Designing a nanobody against a META domain protein

The target is a META domain-containing protein from Wielerella bovis, and the sequence used here may represent one domain of it.

Target sequence: MKFLPLLCAALLCACTTSIPNQQNTIVNQQNAPSLPLAGKWQLAAFTGFSTQQIQQAQAYMDLSKMPDAHANMGCNQLIFQAKIIDATQIQFDNIASTLMACDEEMKLEQTFSQASHQGAWTYSLQNNRLILRHEMGVEMQFTP

The site includes the helical residues Lys107, Gln110, Thr111, Gln114 and Ala115, continuing into a loop at His117 to Gly119. A stretch of strand and loop from His134 to Val138 also contributes, as does the loop from Thr47 to Phe49.

The binder is a 112-residue nanobody with three variable loops, CDR1, CDR2 and CDR3.

Starting sequence: EVQLVESGGGLVQAGGSLRLSCVASGIGANLDNMAWYRQPPGNERDWVATILGYVEAYADSVKGRFTVSRDNAKNTLYLQMNSLEPEDTATYYCWDYNNKIWGQGTLVTVSS

Predicted starting complex, target first:
């Protein structure tokens, strides 16, 4: 007596039941690095600054033409290189600025520049937010 | 060359307070970009608090209990530790991000 149940079991309902892990992992890594970061990003949160300070700054970072990047965080125009180092790290090199003197509005760009000088940022994309974390405990959050 | 010397560690009861000091000296010493780390016995160094230019940042485990500050006239970085818990037991180090140098550490022991 030959049983022919082979087909459905061989098709690995296993792949359908237990494998979402592998597929999810592959999608995350293959589609993340450059395309999701490209764009103009509006600053929404920054460690040490109030929501009002951030809103008044009208701060943005433009990553549309990576590695060439620019930003304005309320005072000077910043021009720099944005380089993806690996799946989790981005580095901002050669930060140049205009030479305007501002009071409170310079604090955002100075903090960004000081942290970036100390090394790379860890980046992630969550719910259409770009999140940058630095080992010094500083975090920036951006929205499209 | 910059040198960092921590002090103020010791034995304290749970719920108590300590104030740690980190004195920076030498040519190029400044307190612009400084941090406190701690190393619990048998573990890696963990970040505790940072001063970075105009901002302060704290690890979640110490937020609301610890305060970092500095006195530039004395070239001294401080860590005020309140409501101490046994899990705060560690050797505490200051770190200079600009000069990339550690202090020698000061031991804090919190008894239950």
């Amino acid at each position: 007596m030959k049983f022919l149940p082979l087909l459905c079991a061989a098709l690995l309902c296993a792949c359908t039941t237990s494998i979402p892990n592998q597929q999810n992992t592959i999608v995350n890594q293959q589609n993340a690095p450059s395309l999701p970061l490209a764009g103009k990003w509006q600053l929404a949160a920054f460690t040490g600054f109030s929501t009002q300070q951030i809103q008044q700054a009208q701060a943005y970072m433009d990553l549309s033409k990576m590695p060439d990047a620019h930003a304005n965080m309320g005072c000077n125009q910043l021009i720099f290189q944005a380089k993806i180092i690996d799946a989790t790290q981005i580095q901002f090199d050669n930060i140049a600025s205009t030479l305007m003197a501002c009071d409170e509005e310079m604090k955002l760009e100075q903090t960004f520049s000081q942290a970036s000088h100390q090394g790379a940022w860890t980046y992630s994309l969550q719910n259409n937010r770009l999140i940058l974390r630095h080992e010094m405990g500083v975090e920036m959050q951006f929205t499209p | 060359e910059v040198q960092l010397v921590e002090s103020g560690g010791g034995l304290v009861q749970a719920g108590g307070s300590l104030r740690l000091s980190c004195v920076a000296s030498g040519i190029g010493a400044n307190l612009d970009n400084m941090a406190w780390y701690r190393q619990p016995p048998g573990n890696e160094r963990d970040w505790v608090a940072t001063i970075l230019g105009y901002v302060e940042a704290y690890a979640d485990s110490v937020k609301g209990r610890f305060t970092v500050s500095r006195d530039n006239a004395k070239n001294t970085l401080y860590l005020q530790m309140n409501s101490l818990e046994p899990e705060d037991t560690a050797t505490y180090y200051c770190w200079d991000y600009n000069n990339k140098i550690w202090g020698q550490g000061t031991l804090v022991t919190v008894s239950s």

Residues are numbered sequentially along each chain, not by an antibody scheme. All structures and binding effects described here come from calculation rather than experiment. Each candidate is made from the current lead, the best design so far, and compared with it. We begin with the starting design, which has no reliable placement on the target.

The first candidate carries L52P in CDR2. With no settled complex, the binder's Leu52 has no known partners. The mutation is predicted to be harmful, and the starting design stays. The proline version cannot be placed reliably either, so there are no contacts to explain the difference.

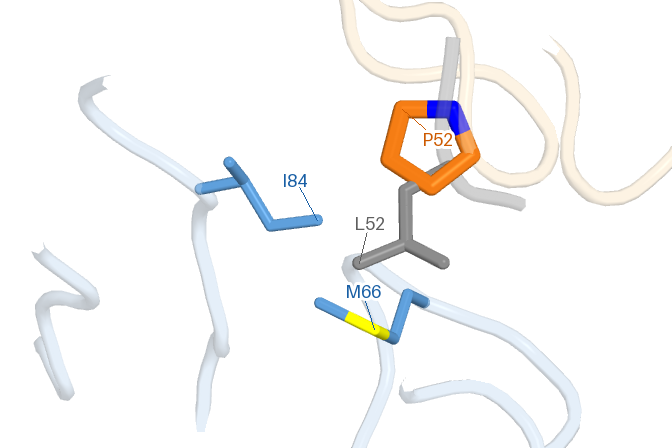
Close-up of L52P near target Met66 and Ile84, with the old binder laid onto the new pose; in the close-ups the old side chain is gray, the new one orange and the target's residues blue. In every panel, a dashed line is a polar contact in that particular model; the text goes by what most predictions agree on, which may be fewer bonds.

N33K changes CDR1, where Asn33 likewise has no assignable contacts. It is predicted to strengthen binding greatly, and this candidate becomes the current lead. A defined complex appears, with Lys33 hydrogen bonding to the backbone of target Gln114 and lying against Gln114, Gln118 and Met136. Lysine offers a long hydrocarbon stem and a charged hydrogen-bond donor at its tip. It probably reaches a backbone carbonyl near the end of the helix that the shorter asparagine cannot.

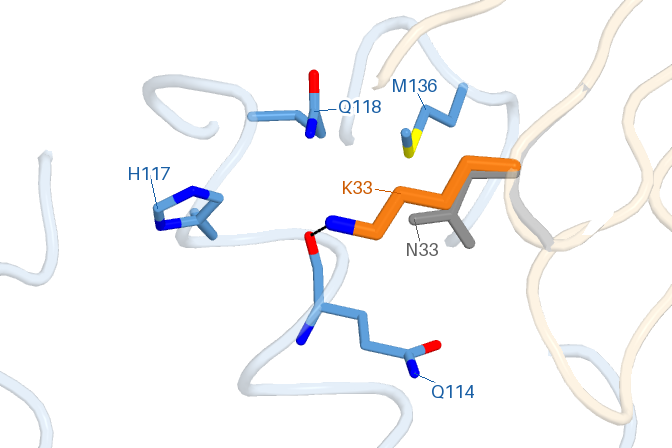
N33K, shown with target Gln114, His117, Gln118 and Met136.

Y97F removes the hydroxyl from Tyr97, a CDR3 residue that rests against the target's Gln118 and Met136. The calculation disfavors it, and the tyrosine stays. Phe97 keeps Met136 but loses Gln118, which suggests that in this version of the interface the polar tip helps the ring sit beside the glutamine.

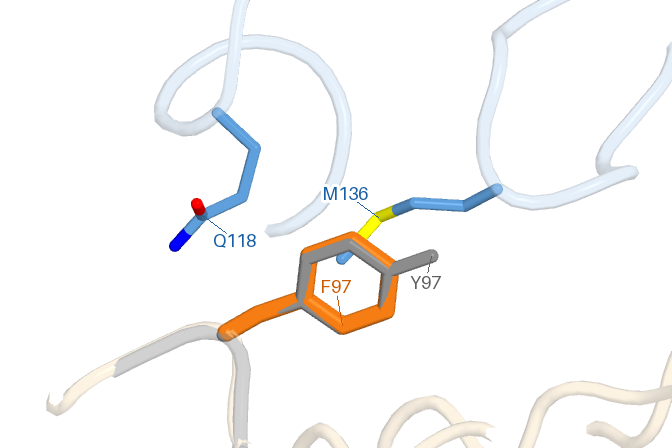
Y97F with target Gln118 and Met136, the old binder laid onto the new pose.

D32N removes a negative charge from CDR1, at an aspartate with no persistent target contact. It is predicted to be harmless but brings no clear gain, so it is not kept. Asn32 also stays clear of the target. Elsewhere, binder Lys33 gains a hydrogen bond to Gln118, and binder Tyr54 packs against and hydrogen bonds to Gln110. Additional contacts in a model do not necessarily make a better design.

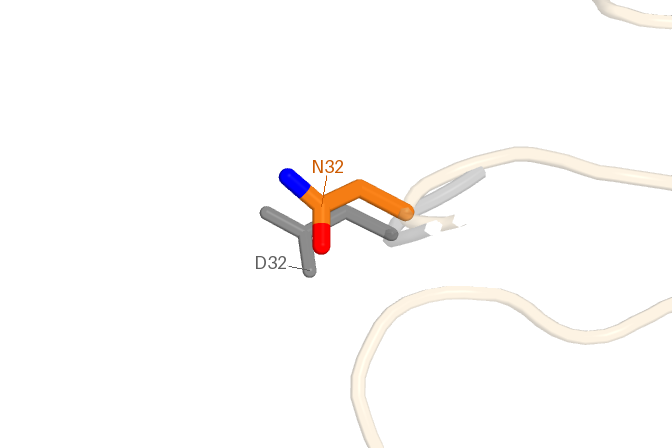
D32N, with no target residue close enough to be drawn.

One candidate combines T50S and G53A in CDR2 with Y97F and N99R in CDR3. Beforehand, Thr50 lies against target Met136 and hydrogen bonds to its backbone, Gly53 only grazes Gln114, Tyr97 contacts Gln118 and Met136, and Asn99 has no lasting partner. The combination is computed to be favorable, and all four mutations enter the current lead.

Ser50 preserves the threonine's interactions, Ala53 nestles against Thr111 and Gln114, and Phe97 now lies across Gly119, His134, Glu135 and Met136. Arg99 has no lasting partner either. Binder Lys33 trades its packing on Gln114 for Ala115 and adds hydrogen bonds to the backbones of Ala115 and His117. A snugger fit is a plausible explanation, but no single mutation can take the credit. Notice that Y97F, disfavored alone, belongs here to an improved design.

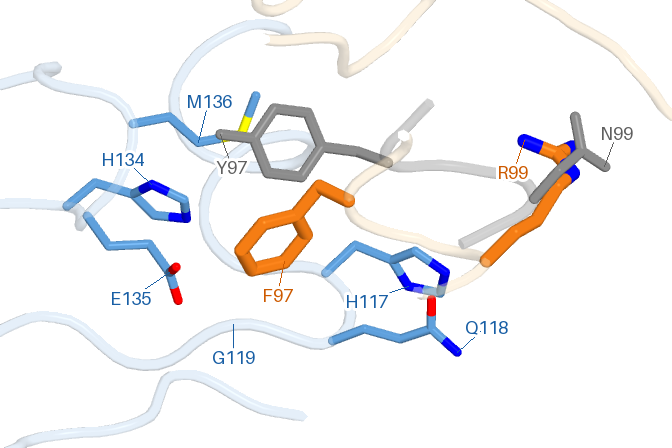
Y97F and N99R, shown with target His117 to Gly119 and His134 to Met136.

S50P replaces the serine that touches target Met136 and hydrogen bonds to its backbone. Predicted binding is sharply diminished, and Ser50 stays. The nanobody no longer finds a reliable position. Proline lacks the hydroxyl shared by serine and threonine, has no backbone NH, and restricts the chain's shape, so it may both remove the hydrogen bond and distort the start of CDR2.

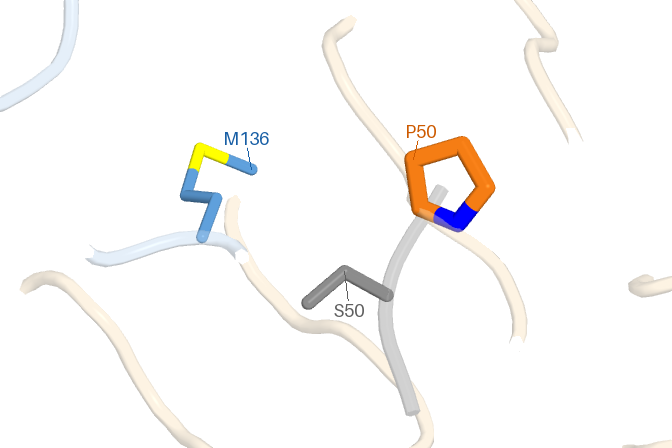
S50P beside target Met136.

F97Q puts a flexible amide in place of the ring covering target Gly119, His134, Glu135 and Met136. The computed effect is neutral, and the current lead is unchanged. Gln97 retains Met136 and hydrogen bonds to Glu135, while binder Lys33 loses its interactions with Ala115. The new polar interaction may roughly repay the lost packing.

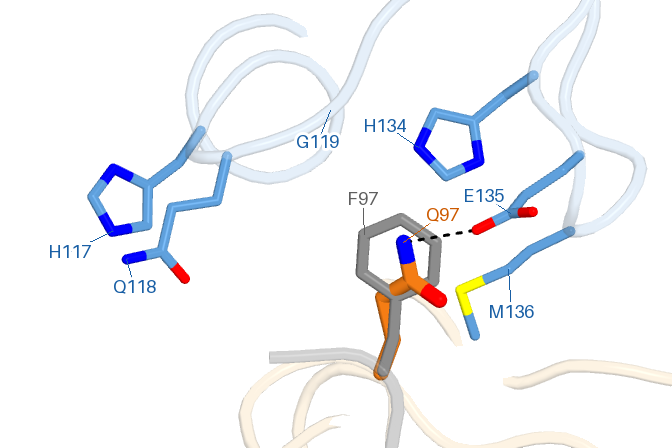
F97Q, shown with target His117 to Gly119 and His134 to Met136.

K33F replaces the lysine that hydrogen bonds to the backbones of target Gln114, Ala115 and His117 and packs against Ala115 and Met136. It is strongly disfavored by the calculation and is dropped. Phe33 still touches Gln114, Gln118 and Met136, but its ring cannot supply the hydrogen bonds. CDR2 suffers too, as Ala53 loses Thr111 and Gln114, and Val55 loses Thr111. The lysine's donor tip therefore seems to hold the nanobody in register in a way that hydrophobic bulk cannot.

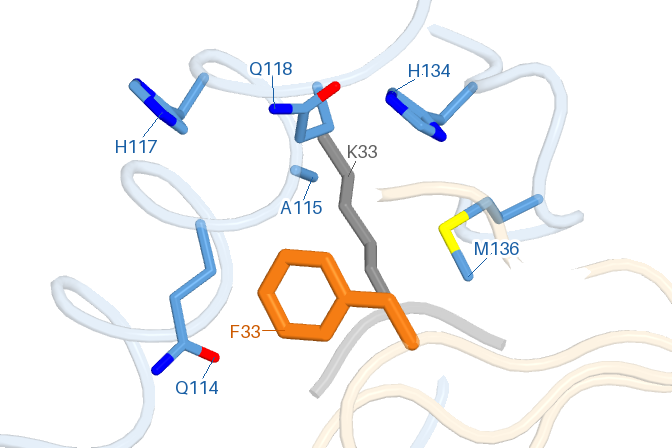
K33F among target Gln114, Ala115, His117, Gln118, His134 and Met136.

N98H alters a CDR3 asparagine that just brushes target His117 and Gln118. It is predicted to leave binding about the same and is not carried forward. His98 brushes the same residues, as we might expect at the rim of an interface. Binder Lys33 loses Ala115 and Phe97 loses Gly119, apparently at little cost.

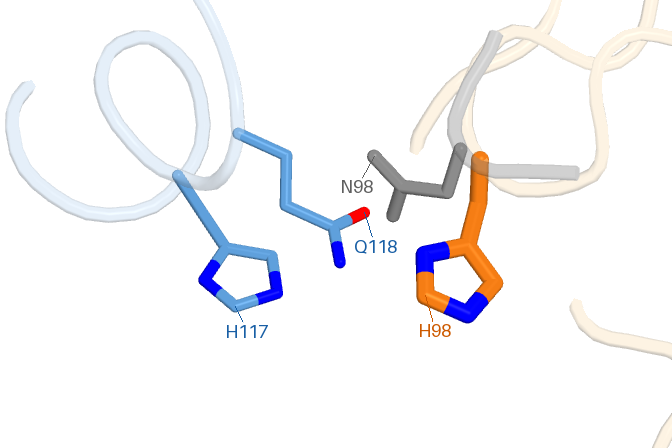
N98H beside target His117 and Gln118.

L52K introduces a charge where Leu52 sits among target Gln114, Ala115, Met136 and Val138. The mutation is computed to be highly unfavorable, so the leucine remains. No dependable complex is found. This patch between the helix and the strand region is largely nonpolar, and burying a charged amine there without a partner is probably costly. Lysine suits position 33, but its value depends on what its tip can reach.

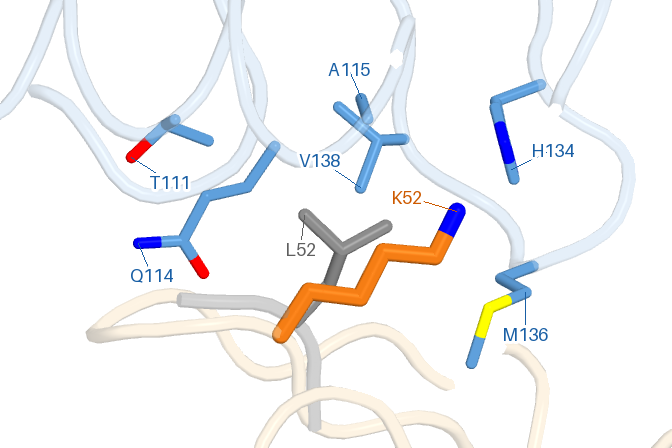
L52K laid onto the earlier design's pose, with target Thr111, Gln114, Ala115, His134, Met136 and Val138.

D32N is now tried in the current lead, where Asp32 makes glancing contact with target Gln114. Here it is predicted to be helpful, and it is carried forward. Asn32 touches Gln114 just as lightly, while binder Leu52 adds packing against His134. Removing the charge may let the loops settle differently, though the contacts do not really explain the gain. A mutation that is neutral in one background can be worth retesting in another.

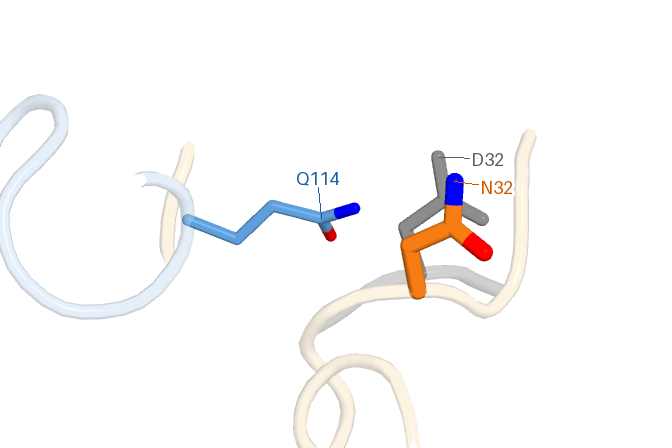
D32N next to target Gln114.

Y54K changes the CDR2 tyrosine that lies against target Lys107 and Gln110 and hydrogen bonds to Gln110. The calculation predicts much weaker binding, and Tyr54 is retained. The lysine version has no trustworthy placement. It gives up the flat ring and would bring a positive charge close to Lys107, and either could be responsible.

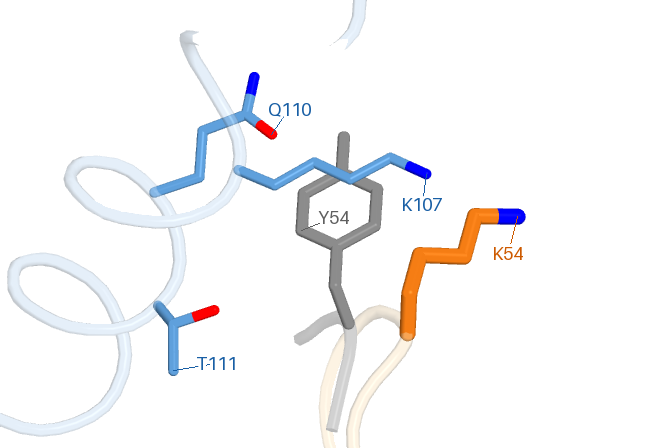
Y54K, shown with target Lys107, Gln110 and Thr111.

Y54L offers a nonpolar replacement for the same tyrosine, with its packing on Lys107 and Gln110 and its hydrogen bond to the latter. This too is predicted to be very harmful and is discarded. Leu54 keeps Lys107 but loses Gln110 entirely, and binder Val55 loses target Thr47. Charge repulsion cannot explain this result, so the tyrosine's reach, ring and hydroxyl probably matter in their own right.

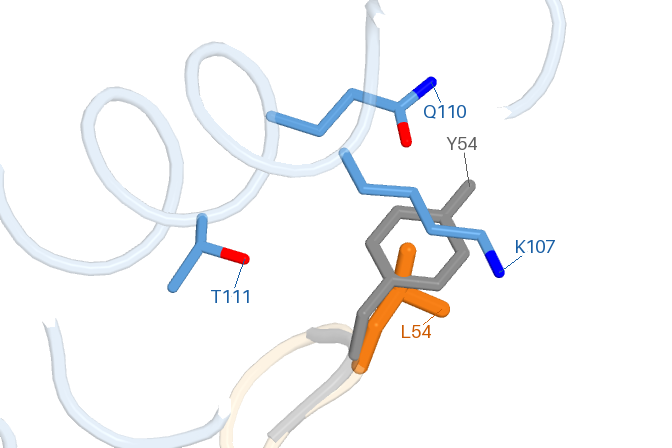
Y54L, shown with target Lys107, Gln110 and Thr111.

Another candidate combines M34A in CDR1 with S50K, L52F and Y54W in CDR2. Met34 skims target Met136, while Ser50 packs against it and bonds to its backbone. Leu52 contacts Gln114, Ala115, His134, Met136 and Val138, and Tyr54 engages Lys107 and Gln110. Together the mutations are predicted to diminish binding severely, and none is kept. The complex loses its defined arrangement. Larger side chains at three contact positions may overcrowd the interface, but we cannot single out a culprit.

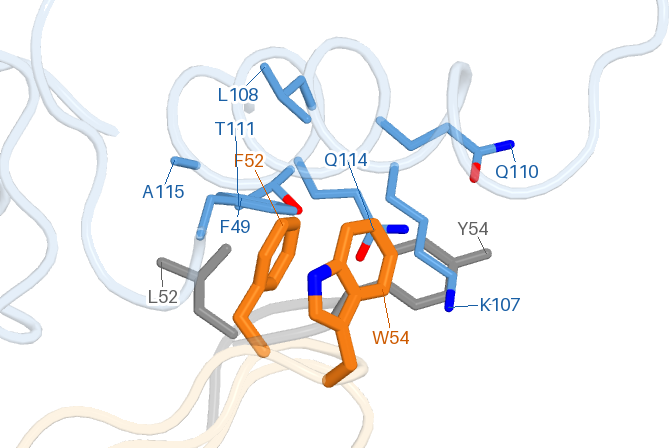
L52F and Y54W laid onto the earlier design's pose, with target residues including Phe49, Lys107, Gln110, Thr111, Gln114 and Ala115.

F97H exchanges the phenyl ring lying on target Gly119, His134, Glu135 and Met136 for a smaller, polar ring. The calculation has no real preference, so Phe97 stays. His97 loses Gly119, keeps the other partners and hydrogen bonds to Glu135. As with glutamine, a bond to the glutamate appears to offset reduced packing.

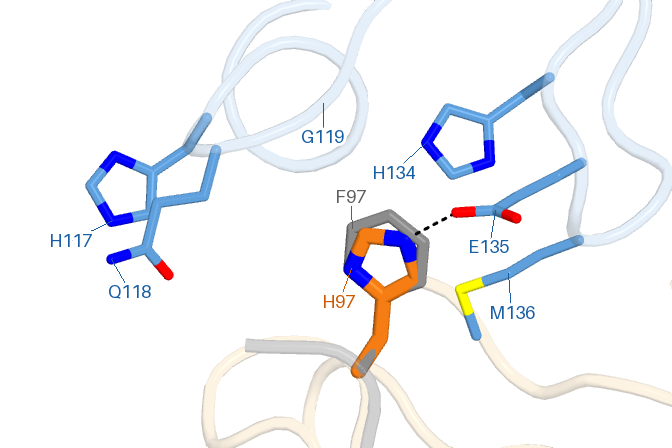
F97H, shown with target His117 to Gly119 and His134 to Met136.

K33Y, S50T, L52V and A57N are made together. In the current lead, Lys33 bonds to the backbones of target Gln114 and His117, and Ser50 to that of Met136, with both packing on Met136. Leu52 fills its patch between the helix and Val138, and Ala57 in CDR2 rests on Gly137. The set is heavily disfavored by the calculation and is not adopted. No reliable complex remains. Losing the lysine is a reasonable suspect given K33F, and threonine has already been accommodated at position 50, but the individual effects are not separated.

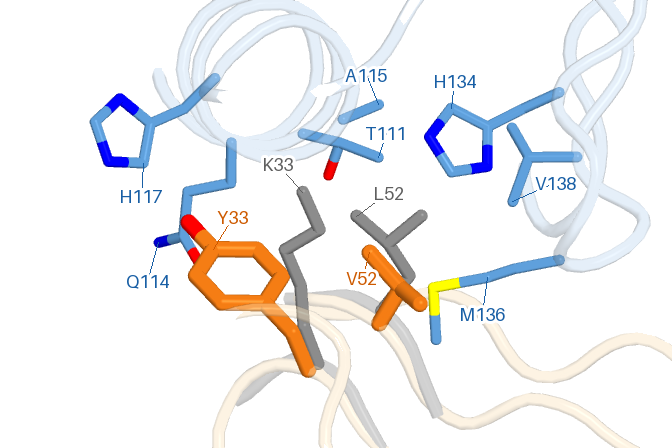
K33Y and L52V laid onto the earlier design's pose, with target Thr111, Gln114, Ala115, His117, His134, Met136 and Val138.

Y54D places a short acidic residue where the tyrosine packs against target Lys107 and Gln110 and hydrogen bonds to Gln110. It is predicted to weaken binding greatly, and the current lead stands. Asp54 hardly reaches Lys107, despite their opposite charges. Binder Leu52 also loses His134 and Val138, and Ala53 loses Thr111. Taken with the lysine and leucine results, this suggests that the tyrosine braces CDR2 against the helix in a way that neither charge nor hydrophobicity alone reproduces.

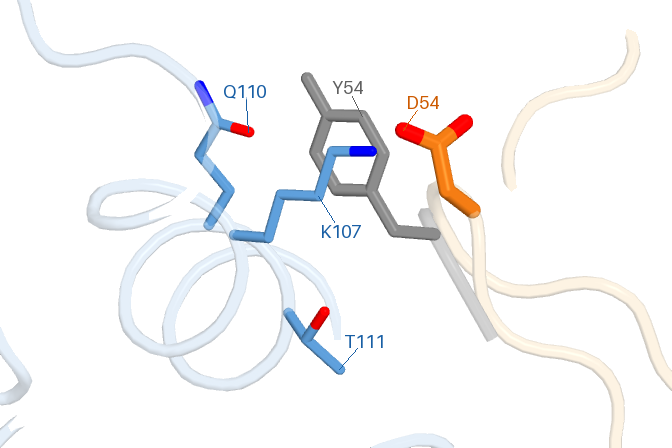
Y54D, shown with target Lys107, Gln110 and Thr111.

The best design overall carries D32N, N33K, T50S, G53A, Y97F and N99R. It has a confidently modelled interface and is predicted to bind far better than the starting design.

Final sequence: EVQLVESGGGLVQAGGSLRLSCVASGIGANLNKMAWYRQPPGNERDWVASILAYVEAYADSVKGRFTVSRDNAKNTLYLQMNSLEPEDTATYYCWDFNRKIWGQGTLVTVSS

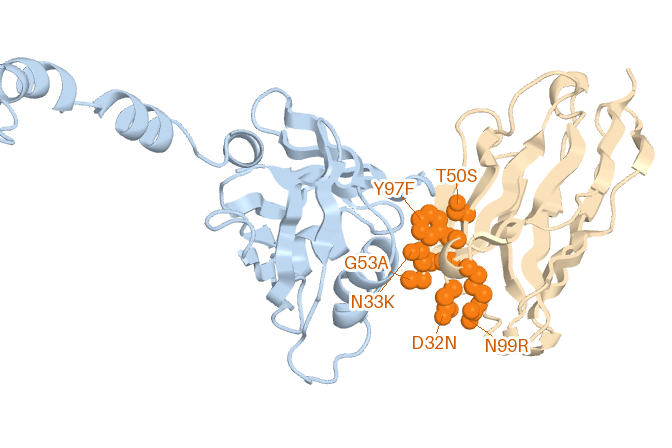
The whole final complex, with the target pale blue, the binder pale orange and the side chains that differ from the start as orange spheres.

For this target, the predictions favor a binder that surrounds Met136 while gripping the neighboring helix. Binder position 33 calls for a long hydrogen-bond donor, here lysine, to reach the backbones of target Gln114 and His117. Position 50 suits a small hydroxyl residue that bonds to the Met136 backbone, position 52 a leucine in the largely nonpolar patch, and position 54 a tyrosine against Lys107 and Gln110. Around these, binder Ala53 and Val55 meet Thr111, Val55 also reaches the Thr47 to Phe49 loop, and Ala57 and framework Trp47 cover Gly137, although their separate contributions are untested.

CDR3 is more forgiving in the calculations, accepting phenylalanine, histidine or glutamine at position 97 and asparagine or histidine at 98. At position 32, asparagine is preferred to aspartate once the other mutations are present. The predictions argue against phenylalanine at 33, proline at 50 or 52, lysine at 52, and lysine, leucine or aspartate at 54.